Editing a nanobody against a Haladaptatus ketosteroid isomerase

The target is ketosteroid isomerase from an unclassified Haladaptatus, possibly one domain of it: MDSEVVVRAYYDAIDAHDYETFAGLFAPDVVHYRPDRTIEGRDTLVSFMRDDRPNKETSHELSRIAENGGTTVAEGRLLDADGDVLFAFEDDFSLTDGQITEIRTRTR

The starting nanobody is: EVKLVESGGGLVQPGGSLRLSCAASGSISRPLATGWYRQTPGKQRDLVADIDKYGDIKYGDSVKGRFTISRDNTKNTVYLQMNSLKPEDTAVYYCYGLYVGKGTYWGQGTQVTVSS

Predicted complex (target, then binder):
């Protein structure tokens, strides 16, 4: 299964505010480990990204997506609406049967 | 619900060609990825070729240069052109598609036999 396309779709859905597609990418029990919190469950993750994230007018600029054993790693920068870099990130994705089960985010 | 129907399999001589087709019905959206796996008895399915929604194509090592995947999005159909066929290409060929919110769907399989 091609995990890189699922990972690309994750960022595209966030940037397009396509939360129906976004929700469809996750297993129901997905966990997202962020530097500031852990988000458990698909519904909670979707609600957080749709309603609660600090800045919704952002875009993800990806520099690399690579598969490494059982995970897929994406590296990039988060840009604000003016194109200025907010921060750099690295996300590790775990997938089962084409659905994301775990995301680990680090920022720089 | 998505339904995948393969066609084009059969018996062919070594060095010959076949073209497989897989038509998808019941889908509201295009798949994230679609393509072909093959399986010989007692073995796991092996990737033959796939193409994703961004146009990126992957081939299995044993078929590179001989097989070509293509698709027609207006017909919801993916094709596999198989040239220079060898006896080791004998297998059941399965079409697949990966769909948002629905996971992976497989066709019923079509037999390809390469023999004198």
């Amino acid at each position: 299964m091609d995990s890189e396309v699922v990972v690309r779709a994750y960022y595209d859905a966030i940037d397009a505010h396509d939360y129906e597609t976004f929700a469809g990418l996750f297993a129901p029990d997905v966990v997202h480990y962020r530097p500031d919190r852990t988000i458990e469950g698909r519904d909670t993750l979707v609600s957080f990204m749709r309603d609660d994230r600090p800045n919704k007018e952002t875009s993800h600029e990806l520099s690399r997506i690579a598969e490494n054993g059982g995970t897929t790693v994406a590296e990039g920068r988060l840009l604000d609406a003016d194109g200025d870099v907010l921060f750099a990130f690295e996300d590790d994705f775990s997938l089962t049967d084409g659905q994301i089960t775990e995301i680990r985010t680090r920022t720089r | 619900e998505v339904k995948l129907v393969e066609s084009g399999g059969g018996l062919v001589q070594p060095g010959g060609s076949l073209r497989l087709s897989c038509a998808a019905s019941g889908s509201i959206s295009r798949p994230l990825a679609t393509g072909w796996y093959r399986q010989t008895p007692g073995k796991q399915r092996d990737l033959v070729a796939d193409i994703d929604k961004y146009g990126d194509i992957k081939y299995g090592d044993s078929v590179k240069g001989r097989f070509t995947i293509s698709r027609d999005n207006t017909k919801n159909t993916v094709y596999l052109q198989m040239n220079s066929l060898k006896p080791e290409d004998t297998a059941v060929y399965y079409c697949y598609g990966l769909y948002v919110g629905k996971g992976t769907y497989w066709g019923q399989g079509t037999q390809v036999t390469v023999s004198s």

The site includes the target's N-terminal Met1 and Asp2, a helical face from Val5 to Asp12, the stretch from Asp18 to Leu25, and Asp97 to Gln99. Numbering is sequential along each chain, with no antibody scheme. All structures and outcomes here are computed, and none is measured. Each variant is built on and compared with the reference, meaning the best design so far. Edits always refer to the nanobody.

Changing leucine 98 to tryptophan in CDR3 increases predicted affinity. Leucine packs against target Met1, and the larger ring keeps that contact while reaching target Gly98, where the lack of a side chain plausibly leaves room. Binder Ala33 also meets Met1, and unfavorable approaches of binder Asp50 and Asp52 to target Asp2 disappear. This becomes the reference.

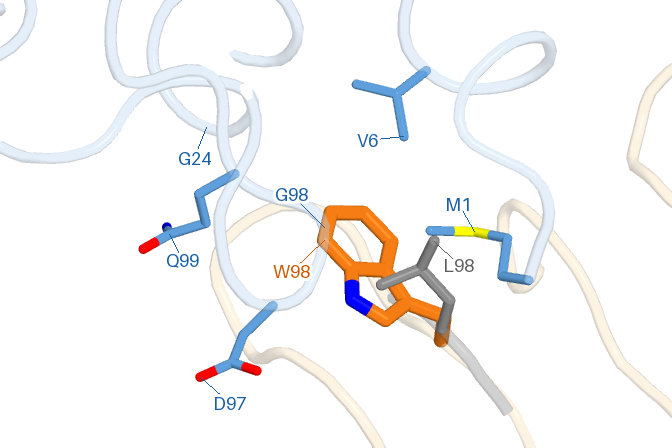
Leucine 98 to tryptophan near target Met1 and Gly98, with the old side chain gray, the new one orange and target residues blue. Here and below, any dashes link polar atoms that lie close in one sampled model; only those that persist from model to model count as bonds in the text.

Alanine 33 to tryptophan in CDR1, with tyrosine 54 to glutamine in CDR2, ranks far lower. No reliable complex emerges, so explanations rest on the old contacts. Ala33 lies against target Met1, where tryptophan may not fit. Tyr54 packs on target Val5, Arg8 and Asp12 and hydrogen bonds to Asp12 and the Ala9 backbone, a combination glutamine would struggle to reproduce.

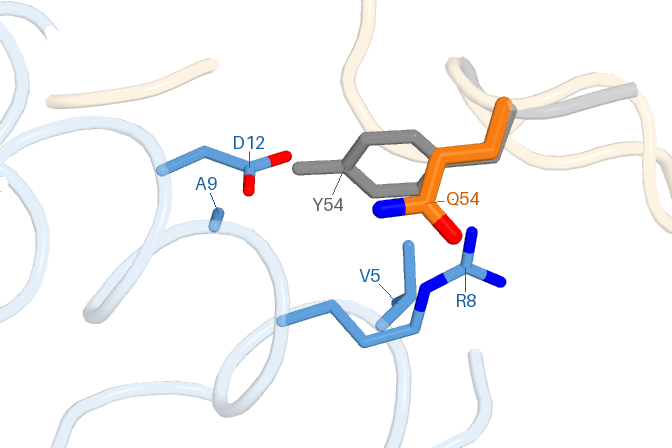
Tyrosine 54 to glutamine, overlaid on the reference pose, with target Val5, Arg8, Ala9 and Asp12.

With leucine 32 to aspartate in CDR1 and aspartate 56 to asparagine in CDR2, predicted binding is greatly reduced. The model cannot place the nanobody with confidence. Leu32 covers target Val5, Val6 and Ala9, a nonpolar patch ill suited to a charge, and neutral asparagine cannot keep the salt bridge from Asp56 to target Arg8. Either loss could matter.

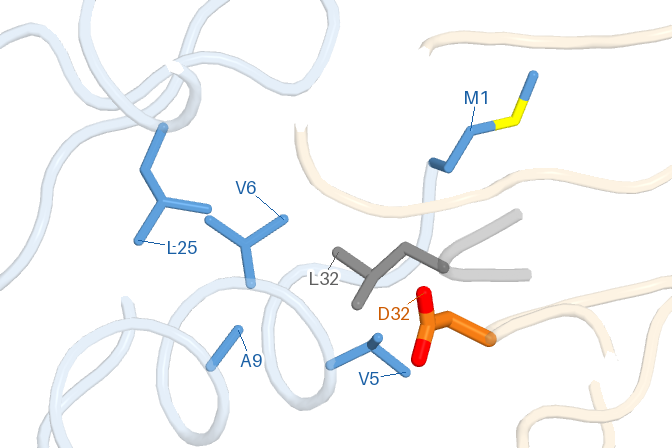
Leucine 32 to aspartate beside target Val5, Val6 and Ala9.

Pairing leucine 32 to glutamate with tyrosine 54 to phenylalanine sharply decreases predicted affinity. The pose is uncertain. Glutamate would bring a carboxylate to the same nonpolar patch, while phenylalanine keeps the ring but lacks the hydroxyl for hydrogen bonding to target Ala9 and Asp12.

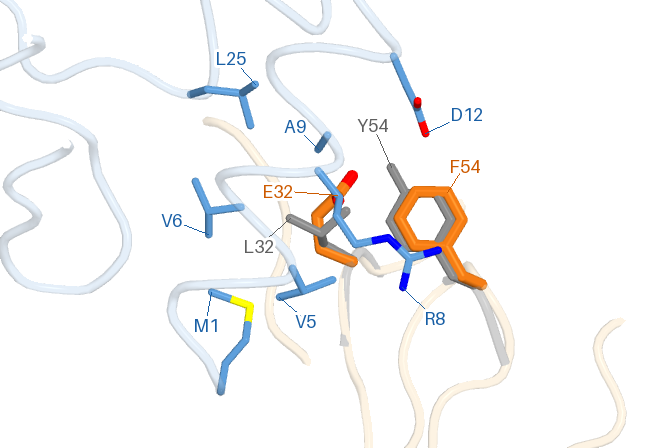
Leucine 32 to glutamate and tyrosine 54 to phenylalanine, overlaid on the reference pose, near target Val5, Val6, Ala9 and Asp12.

Tryptophan 98 to proline, on its own, ranks far lower. No dependable binding mode remains. Proline probably cannot span target Met1 and Gly98 as the indole does, and its constrained backbone may also distort CDR3.

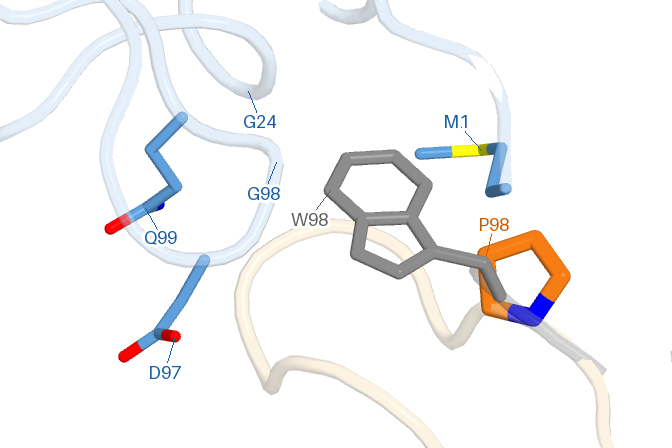
Tryptophan 98 to proline, overlaid on the reference pose, near target Met1 and Gly98.

Aspartate 52 to glutamine in CDR2, with tyrosine 96 to alanine in CDR3, reduces predicted binding. Position 52 moves from target Val5 to Arg8, and position 96 loses its faint contact with Met1. The nanobody shifts: its Lys53 finds target Asp18 and Thr21, but its Tyr54 leaves Val5 and Arg8. The new contacts apparently do not make up for the old.

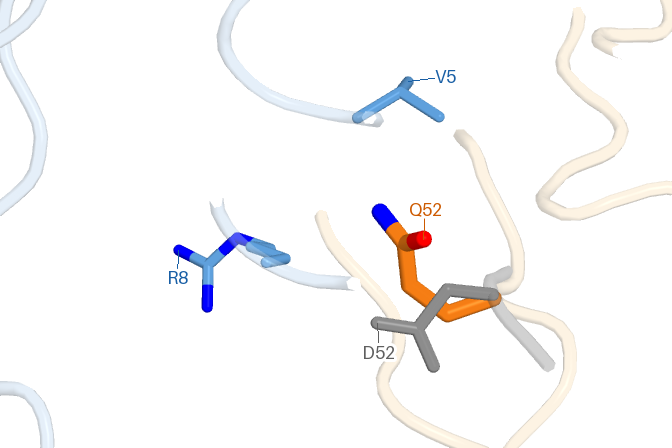
Aspartate 52 to glutamine near target Val5 and Arg8, with the reference nanobody overlaid on the new pose.

Predicted affinity decreases steeply when aspartate 56 to glutamate accompanies valine 100 to tyrosine in CDR3. The complex is unresolved. Glutamate retains the charge, though its length may alter the pairing with target Arg8. Val100 rests on target Thr21, Gly24 and Leu25, where a tyrosine may be too bulky.

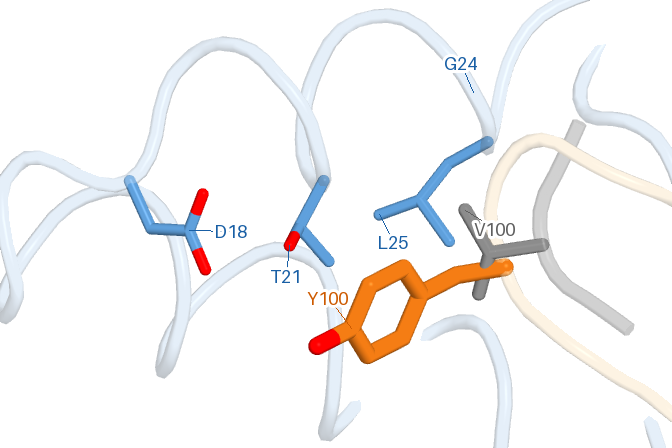
Valine 100 to tyrosine beside target Thr21, Gly24 and Leu25.

Alanine 33 to threonine, combined with aspartate 50 to serine in CDR2, ranks lower. Threonine still packs against target Met1, and serine gives up only the grazing contact that Asp50 makes with it. Such small contact changes do not explain the result.

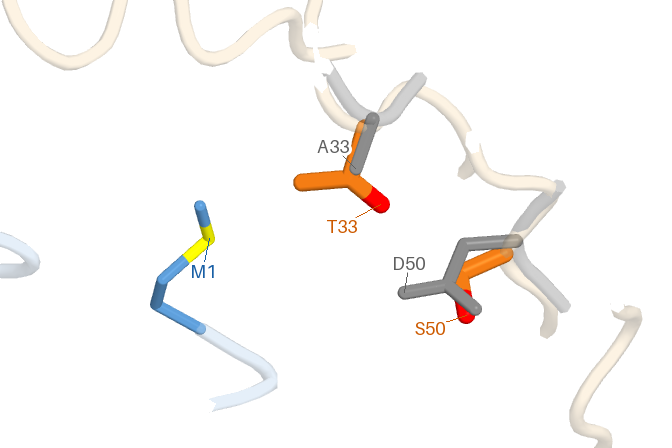
Alanine 33 to threonine and aspartate 50 to serine beside target Met1.

For leucine 32 to phenylalanine plus tyrosine 54 to histidine, predicted binding is much reduced. No trustworthy pose results. Phenylalanine is nonpolar but may be the wrong shape for target Val5, Val6 and Ala9. Histidine is shorter than tyrosine and may not reach the hydrogen bonding partners at target Ala9 and Asp12.

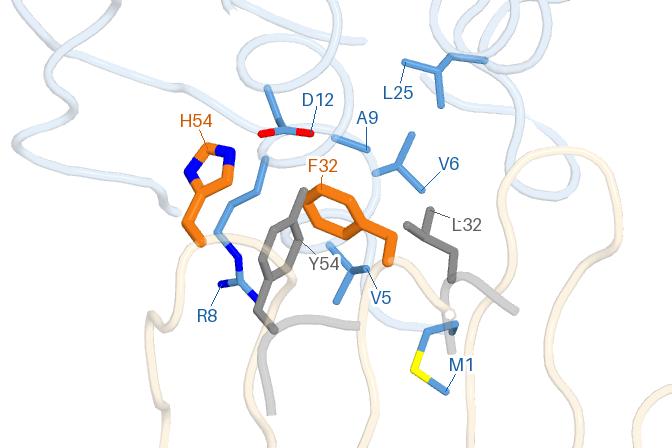
Leucine 32 to phenylalanine and tyrosine 54 to histidine near target Val5, Val6, Ala9 and Asp12.

Aspartate 52 to glycine with tyrosine 54 to histidine ranks far lower. The nanobody's position is uncertain. Glycine removes the side chain resting on target Val5 and may loosen CDR2. Histidine 54 is shared with the previous variant, which makes it a suspect, although it is not tested alone.

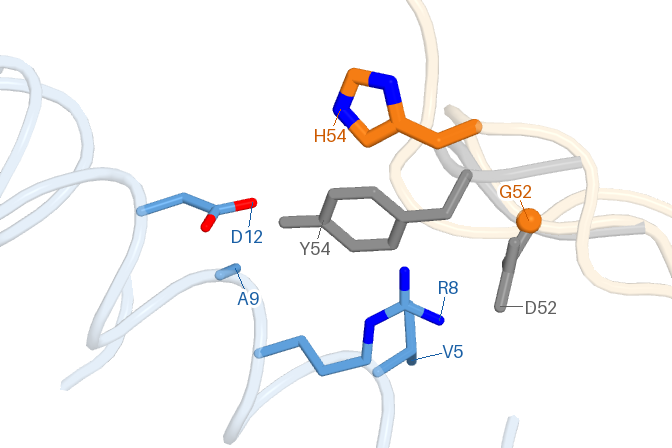
Aspartate 52 to glycine and tyrosine 54 to histidine, overlaid on the reference pose, with target Val5, Arg8, Ala9 and Asp12.

Lysine 53 to leucine in CDR2, alongside tryptophan 98 to phenylalanine, greatly decreases predicted affinity. The model settles on no convincing complex. Lys53 has no consistent target contact to lose, so the smaller ring against target Met1 and Gly98 is the likelier cause, though the pair cannot be separated.

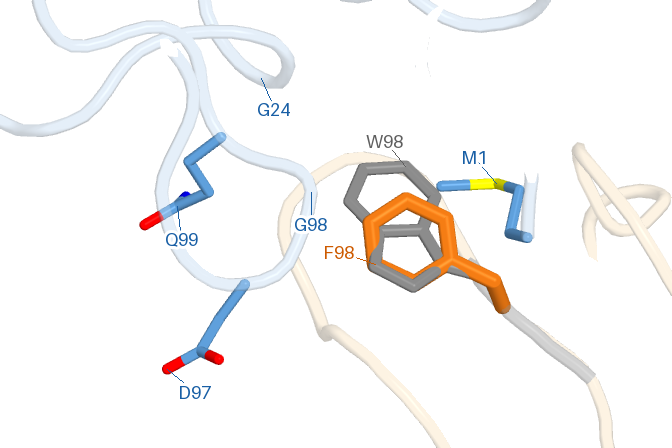
Tryptophan 98 to phenylalanine, overlaid on the reference pose, near target Met1 and Gly98.

Arginine 30 to lysine in CDR1, together with threonine 104 to tyrosine in CDR3, greatly increases predicted affinity. Neither old residue contacts the target steadily, nor does Lys30. Tyr104, however, packs on target Met1 and Asp97 and hydrogen bonds to the Met1 backbone. Binder Tyr96 and framework Tyr37 also engage Met1. Enclosing the target's N-terminus with aromatic side chains is a plausible source of the gain. Both edits enter the reference, whose Trp98 now also touches target Leu25 and Gln99 and hydrogen bonds to the Asp97 backbone.

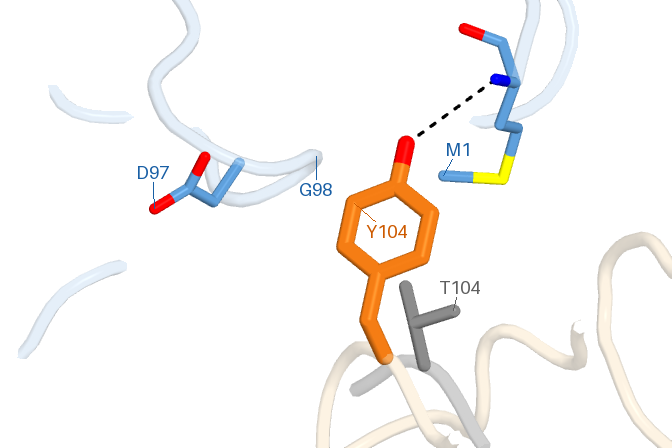
Threonine 104 to tyrosine beside target Met1, Asp97 and Gly98.

Aspartate 52 to tyrosine with tryptophan 98 to leucine ranks far lower. The pose shifts. Tyr52 leaves target Val5 and hydrogen bonds to Ala9 and Asp12, the usual partners of binder Tyr54, which now reaches target Ala13 and Asp18. Leu98 packs only on target Val5, abandoning the tryptophan's contacts around Met1 and Gly98. This fits the earlier advantage of tryptophan over leucine, though Tyr52 may contribute.

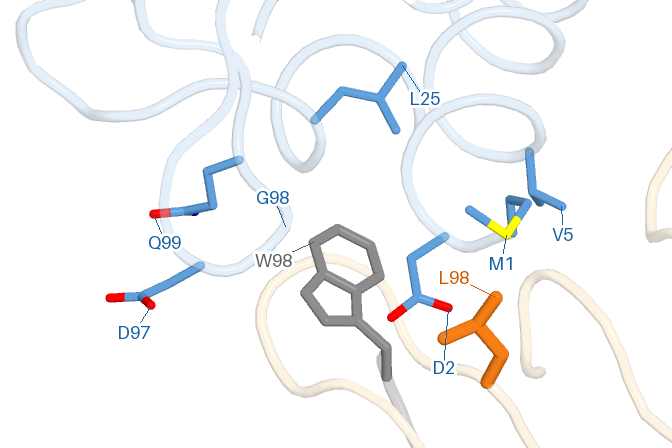
Tryptophan 98 to leucine with target Met1, Val5, Leu25, Asp97, Gly98 and Gln99.

Predicted binding is heavily reduced by tyrosine 54 to leucine plus aspartate 56 to phenylalanine. No reliable pose is found. Both replacements are nonpolar, so they can supply neither the hydrogen bonds to target Ala9 and Asp12 nor the salt bridge to Arg8.

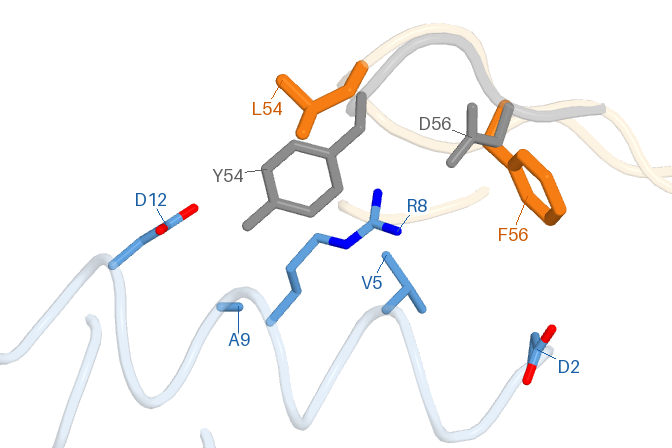
Tyrosine 54 to leucine and aspartate 56 to phenylalanine, overlaid on the reference pose, near target Arg8, Ala9 and Asp12.

Alanine 33 to lysine with aspartate 50 to arginine ranks far lower. The binding mode is undetermined. Ala33 packs on target Met1, and Asp50 just brushes Met1 and Asp2. Positive charge might seem suited to Asp2, but these long side chains may crowd Met1.

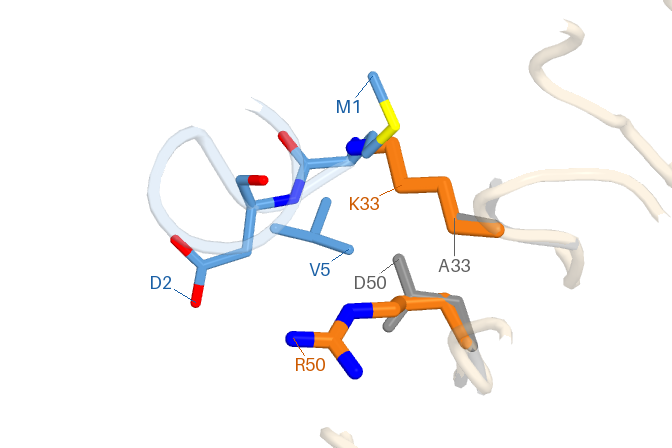
Alanine 33 to lysine and aspartate 50 to arginine, overlaid on the reference pose, with target Met1, Asp2 and Val5.

Proline 31 to isoleucine in CDR1, with lysine 53 to isoleucine, improves predicted binding. Neither old residue holds a steady target contact. Ile31 makes none either, and Ile53 only grazes target Val5, so the effect may be indirect, perhaps through loop shape. Binder Lys30 gains a salt bridge to target Asp18, and binder Tyr96 replaces Tyr37 in hydrogen bonding to the Met1 backbone. Some packing is lost, from binder Leu32 on Val5 and Tyr104 on Met1. Both edits are kept.

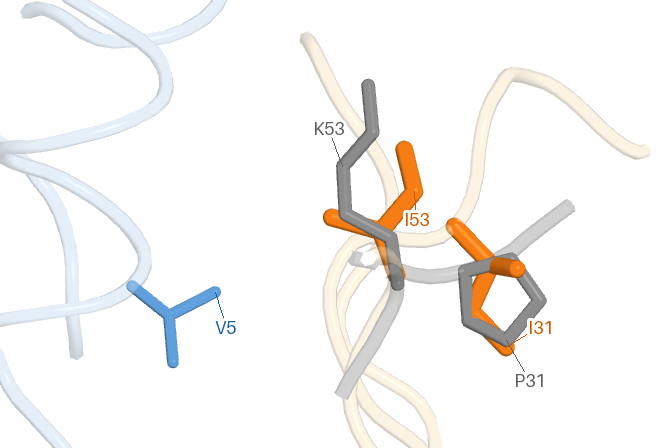
Proline 31 to isoleucine and lysine 53 to isoleucine, with target Val5.

The best design carries Lys30, Ile31, Ile53, Trp98 and Tyr104, ranks far higher than the start and has a confidently predicted interface: EVKLVESGGGLVQPGGSLRLSCAASGSISKILATGWYRQTPGKQRDLVADIDIYGDIKYGDSVKGRFTISRDNTKNTVYLQMNSLKPEDTAVYYCYGWYVGKGYYWGQGTQVTVSS

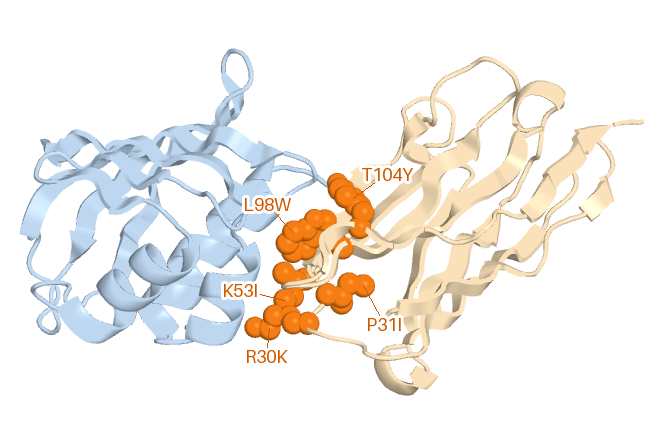
The final complex, with the target pale blue, the nanobody pale orange and side chains that differ from the start as orange spheres.

The predictions favor a binder that surrounds target Met1 with aromatic residues. Tryptophan at binder position 98 has the clearest support, since it is tested alone, and it spans Met1, Leu25 and the Asp97 to Gln99 segment. Tyrosines at binder positions 96 and 104 hydrogen bond to the Met1 backbone, with a small alanine at 33 alongside.

On the target's helices, the models favor binder Leu32 against Val6 and Ala9, a short Asp52 against Val5, and Tyr54 offering both a ring and a hydroxyl to the surface around Ala9 and Asp12. Compact binder Val100 sits on target Thr21 and Gly24, while binder Gly101 pairs with the Gly24 backbone. Charges are matched, with binder Asp56, Lys58 and Lys30 facing target Arg8, Asp2 and Asp18, respectively.

The predictions argue against shrinking binder Trp98, replacing Tyr54, putting charge or an aromatic ring at 32, enlarging 33 or 100, and disturbing Asp50, Asp52 or Asp56. Apart from position 98, these warnings come from paired edits, so the share of each position remains uncertain.